# Side-chain edits in a minibinder against an actinomycete glyoxalase

The target is a glyoxalase from Actinomycetes.

Target sequence: MPAPQFSPYISFPGNAAEAFAYYAEIFGGELELSKYDDFPDMSGFPFTPPPGSVAHAQLHGGLVTLAGGDGMAMEGQALPGLESDVYSYLIGLDTVEQAEALIEAMTSSGAEVAMPFELAPWGDHYGQVKDRYGVLWALVVGGSGPEGAPGQEA

Starting binder sequence: PSKAERKAEFDRQFYLAIIRMLLKAKKQLEEMLEAIKNDGAKRAKYDRLRKEYIKVLKFIIKLMRLVEAKHGDKFDEAFIRQMERDIKELEAQ

All structures and binding effects here are computed predictions, not measurements.

## Trial 1: Q13S

This edit shortens a polar side chain in the binder's first helix. The starting design has no reliable placement on the target, so Q13 has no contacts to assign. When it comes to Q13S, predicted binding stays about where it was. The placement is still uncertain, and the start remains the working design.

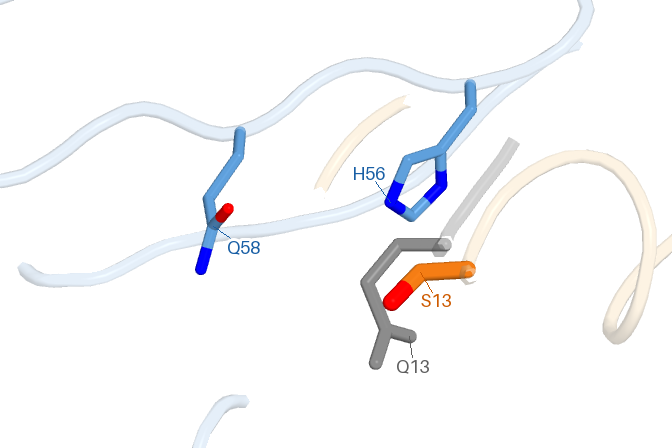
Q13S with target H56 and Q58, showing the old side chain in gray, the new one in orange and target residues in blue. In every panel, a dashed line is a polar contact in that particular model; some don't hold up in repeat predictions, and the text doesn't count them.

## Trial 2: E52Y

Binder E52, in the second helix and with no assignable partners, trades its negative charge for an aromatic ring. Modelled against the target, the variant shows essentially no change in affinity. Y52 cannot be placed against the target either, and the edit is dropped.

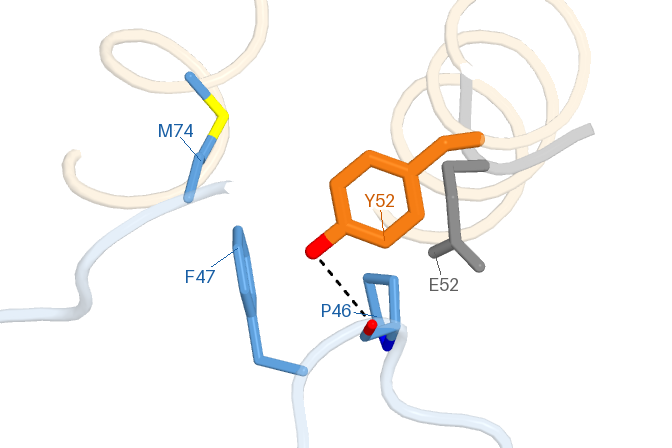
E52Y with target P46, F47 and M74.

## Trial 3: L29S and L49N

Two binder leucines with unknown contacts, one each in the first and second helices, become small polar residues. The computed verdict is roughly neutral for binding. With no trustworthy complex to inspect, this says little about either position. Both leucines stay.

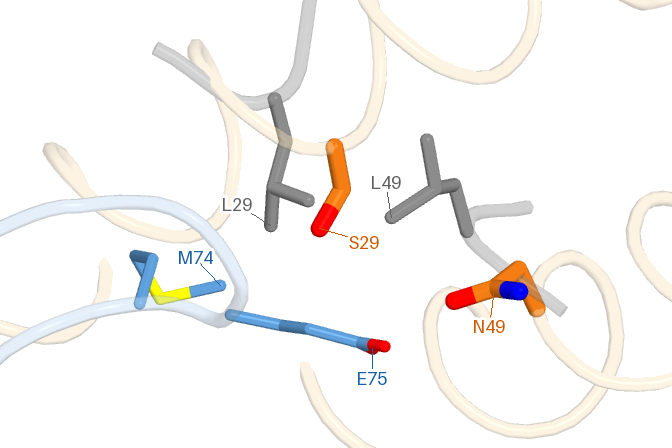
L29S and L49N with target M74 and E75.

## Trial 4: M21L

Binder M21 in the first helix, its partners also undefined, goes from a flexible hydrophobic side chain to a branched one. Upon M21L, the complex is predicted to form about as readily. The binder still finds no settled position, and methionine is retained.

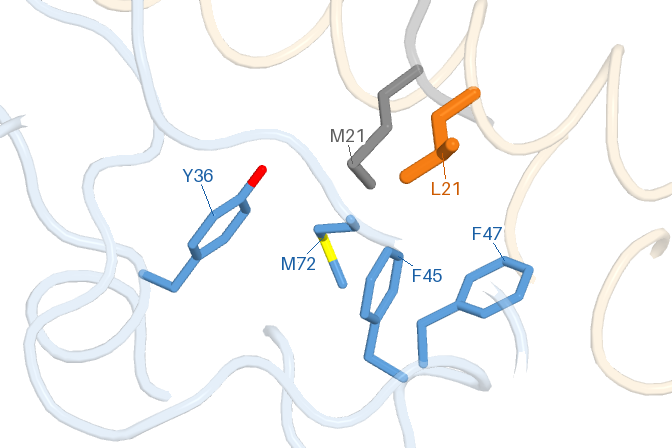
M21L with target Y36, F45, F47 and M72.

## Trial 5: K70H

In the binder's second helix, positively charged K70, which has no established contacts, becomes a shorter, mostly neutral histidine. With K70H, the expected affinity stays about level. The binding geometry remains unresolved, and the edit is left out.

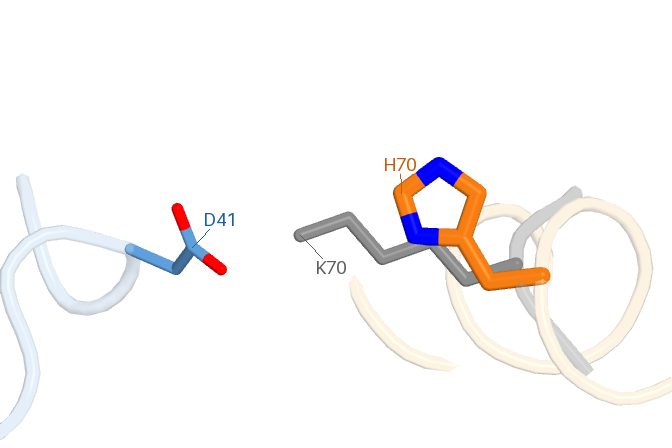
K70H with target D41.

## Trial 6: Q28E and K55R

Q28E adds a negative charge to the binder's first helix, while K55R exchanges one positive group for another in the second. Neither original residue has contacts that can be trusted. For this pair, predicted binding is much the same. No clear arrangement emerges, so the working design is still the start.

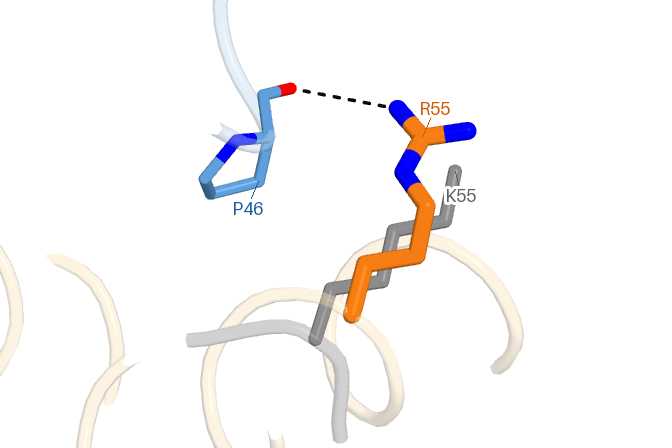
K55R with target P46.

## Trial 7: Y15A

Binder Y15, a bulky first-helix residue with undetermined contacts, is cut back to a methyl group. Set against the target, this variant shows a predicted gain in affinity.

The binder now has a defined position, with A15 just grazing target F39. Since alanine contributes so little contact, the likely benefit is clearance: the tyrosine may have kept the helix from settling beside this target loop. Y15A enters the working design.

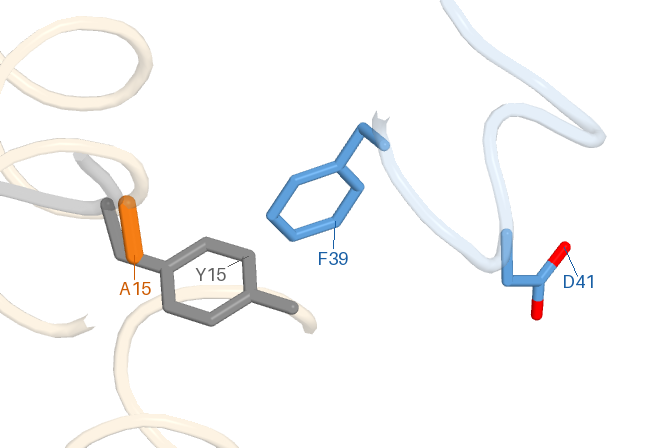
Y15A with target F39 and D41.

## Trial 8: K62Q

Binder K62, in the second helix, lies against target D41 and forms a salt bridge with it. It also hydrogen-bonds to the side chain and backbone of target S43. Glutamine is polar but uncharged. The modelled verdict is destabilizing for binding.

The binder's placement becomes uncertain again. Glutamine can donate hydrogen bonds, but it probably lacks the charge and reach to hold both target residues. K62 stays.

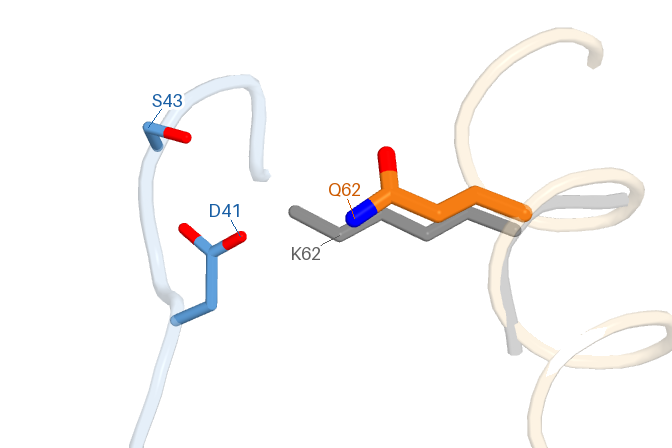
K62Q with target D41 and S43.

## Trial 9: K62L

The same binder lysine, partner to target D41 and S43, now becomes leucine. After this edit, the complex is expected to form less readily.

Again there is no dependable geometry. Leucine's side chain offers neither a salt bridge nor hydrogen bonds, and together with glutamine it suggests that this site needs lysine's charged tip. The working design is unchanged.

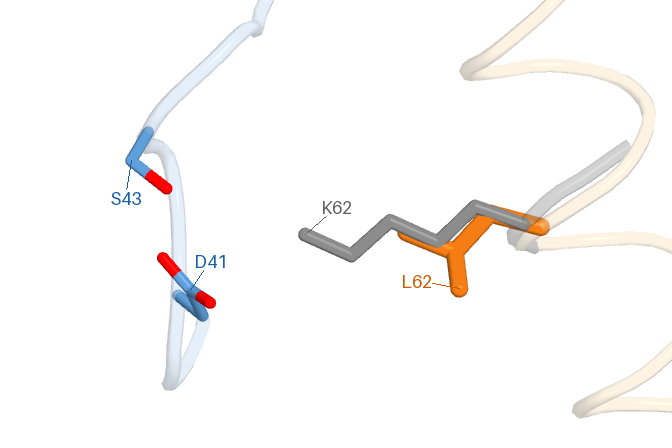
K62L with target D41 and S43.

## Trial 10: L22F and K55T

Binder L22, in the first helix, nestles against target F45, P46 and F47, while binder K55 rests on P46 from the second helix. The edits enlarge the former and shorten the latter. With both in place, predicted affinity falls sharply.

The complex loses its defined arrangement. Crowding at position 22 or lost packing at 55 could be responsible, but this trial cannot separate them. Neither edit is kept.

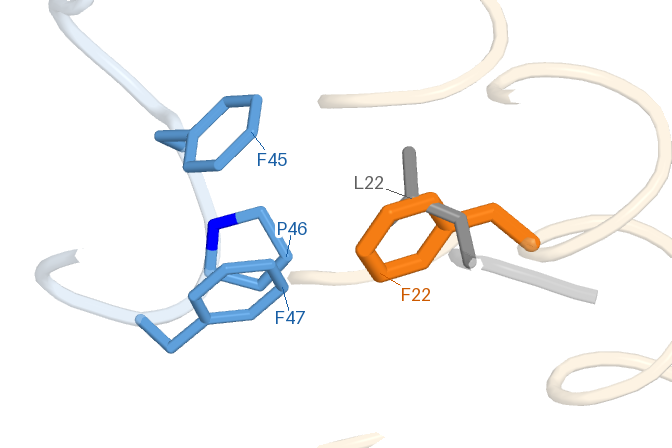
L22F with target F45, P46 and F47.

## Trial 11: L22F

Here binder K55 is left alone, and only the leucine facing target F45, P46 and F47 changes. When it comes to L22F by itself, predicted binding gets far worse.

The binder again cannot be placed reliably. L22F is thus enough for a large loss, while the effect of K55T remains unknown. The target patch is hydrophobic, but the space beside it is probably too tight for a rigid ring. L22 stays.

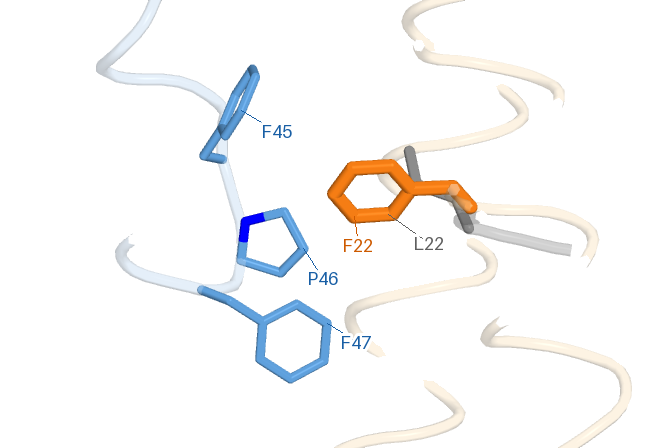
L22F as a single edit, with target F45, P46 and F47.

## Trial 12: F14A

Binder F14, in the first helix, spreads across target S34, K35, D38, F39 and A55. Alanine removes its ring. Modelled against the target, the variant gains affinity.

A14 touches target H56, and binder I18 now reaches target A55, although binder V56 loses target F47. Plausibly the ring was too bulky for this partly polar surface, and removing it lets the helix sit better. A side chain can touch many residues and still fit poorly. F14A is carried forward.

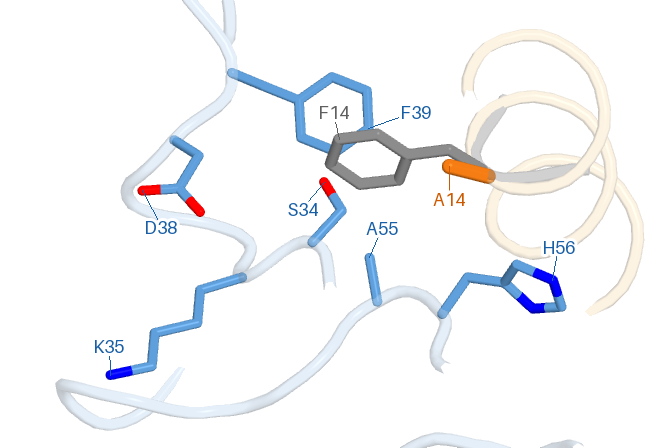
F14A with target S34, K35, D38, F39, A55 and H56.

## Trial 13: R48Y and F59Y

Both edits put tyrosine in the binder's second helix. R48 forms a salt bridge with target E75, and F59 lies over target M42, G44, F45 and P46. The predicted verdict on the pair is destabilizing for binding.

Y48 only brushes target E75. Y59 keeps most of the ring's contacts and hydrogen-bonds to the backbone of target D41, but loses M42. Binder M32 also picks up target M74. The lost salt bridge and altered loop packing may outweigh these additions, though neither edit can be blamed individually. Both are dropped.

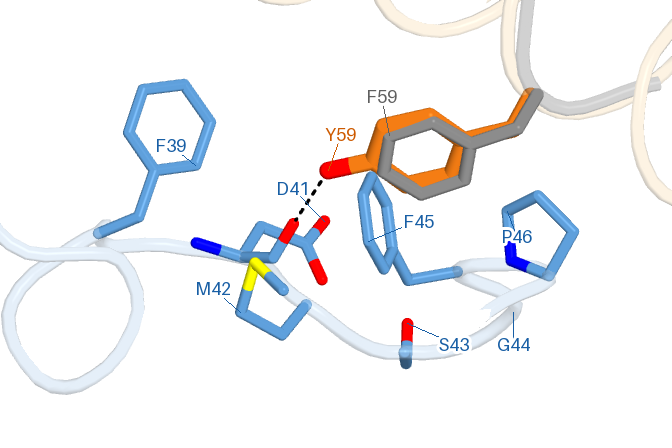
F59Y with target F39 and the stretch from D41 to P46.

## Trial 14: A14T and L66R

Binder A14, which touches target H56, grows into threonine. Binder L66, in the second helix with no consistent target contact, becomes arginine. Upon these edits, the complex is predicted to form more readily.

T14 keeps target H56 and adds S34 and F39. R66 leans on target F39 and hydrogen-bonds to the backbone of P40. Threonine may fill space without phenylalanine's bulk, and arginine may reach a loop that leucine could not. Their separate contributions are unknown, and both join the working design.

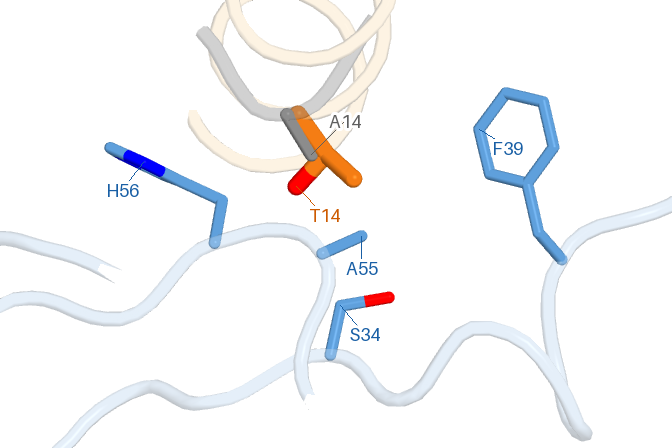
A14T with target S34, F39, A55 and H56.

## Trial 15: E52L

In the working design, binder E52 holds its negative charge close to that of target E75. Leucine is similar in size but nonpolar. With E52L, the computed affinity rises.

L52 sits against target P46 and F47, and binder V56 regains F47. Meanwhile, binder M21 loses target F47, and binder R66 loses its hydrogen bond to target P40. The gain probably reflects less repulsion and better hydrophobic packing. E52Y also removed the charge, to no clear effect, but tyrosine is larger and was tried in a binder with no settled position. E52L is kept.

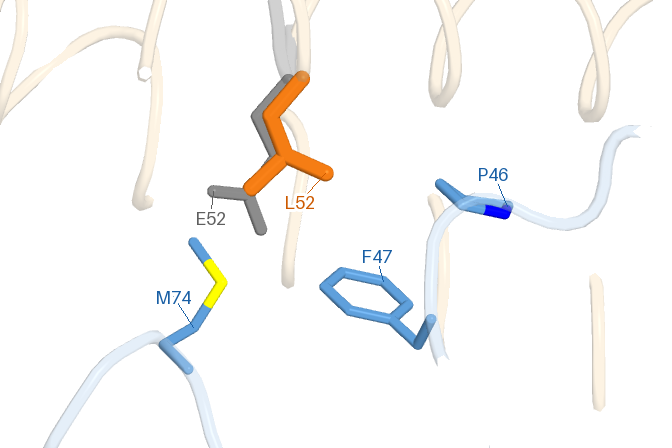
E52L with target P46, F47 and M74.

## Trial 16: L22Y

Binder L22, still against target F45, P46 and F47, becomes tyrosine. For this edit, predicted binding gets much worse.

Y22 keeps target F45 and P46 but exchanges F47 for M72. Elsewhere, binder M21, K55 and F59 lose target F45, P46 and G44, respectively. As with phenylalanine, the ring seems too large, and here it appears to disturb both helices' hold on the loop. The edit is dropped.

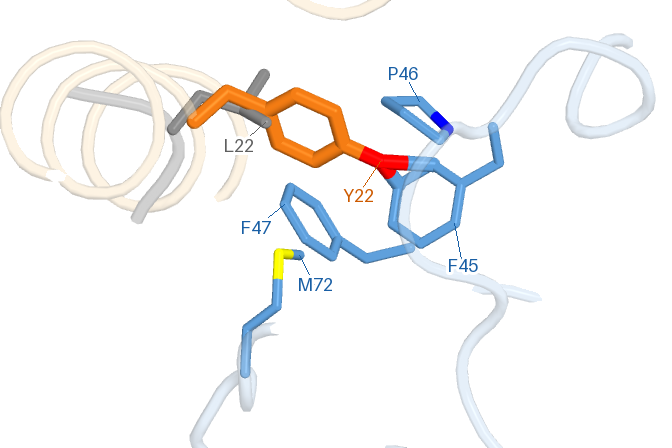
L22Y with target F45, P46, F47 and M72.

## The final design

The best design overall is the one from trial 15, which differs from the start by F14T, Y15A, E52L and L66R. It is predicted to bind far better than the start, with a confidently modelled interface.

Final binder sequence: PSKAERKAEFDRQTALAIIRMLLKAKKQLEEMLEAIKNDGAKRAKYDRLRKLYIKVLKFIIKLMRRVEAKHGDKFDEAFIRQMERDIKELEAQ

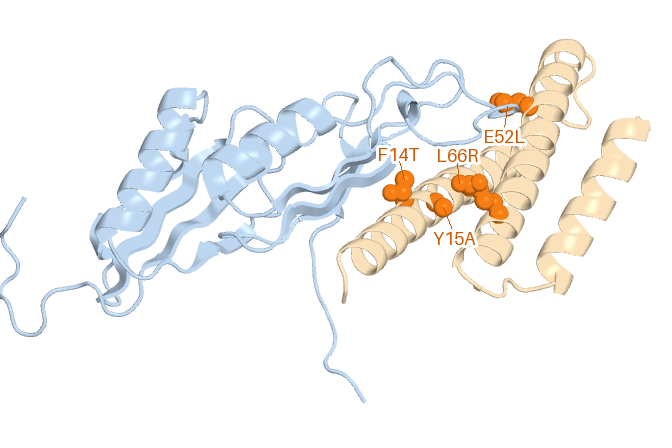
The whole final complex, with the target in pale blue, the binder in pale orange and side chains that differ from the start as orange spheres.

## What this target wants from a binder

The predictions favor well-fitted hydrophobic side chains around target F45, P46 and F47, supplied by binder M21, L22, A25, L52, V56 and F59. Leucine is strongly preferred over phenylalanine or tyrosine at binder position 22, and it also beats glutamate at 52.

Near target F39, they favor small residues at binder positions 14 and 15: threonine or alanine at 14, and alanine at 15. Binder F10, A17 and I18 extend the interface over the target's strands, though these positions are untested.

Polar contacts flank this packing. The best supported is binder K62 with target D41 and S43. Binder R48 pairs with target E75, and binder R66 rests on target P40, but the evidence for each comes from paired edits.

The predictions argue against aromatic rings at binder positions 14, 15 and 22, an uncharged residue at 62, and a negative charge at 52 beside target E75.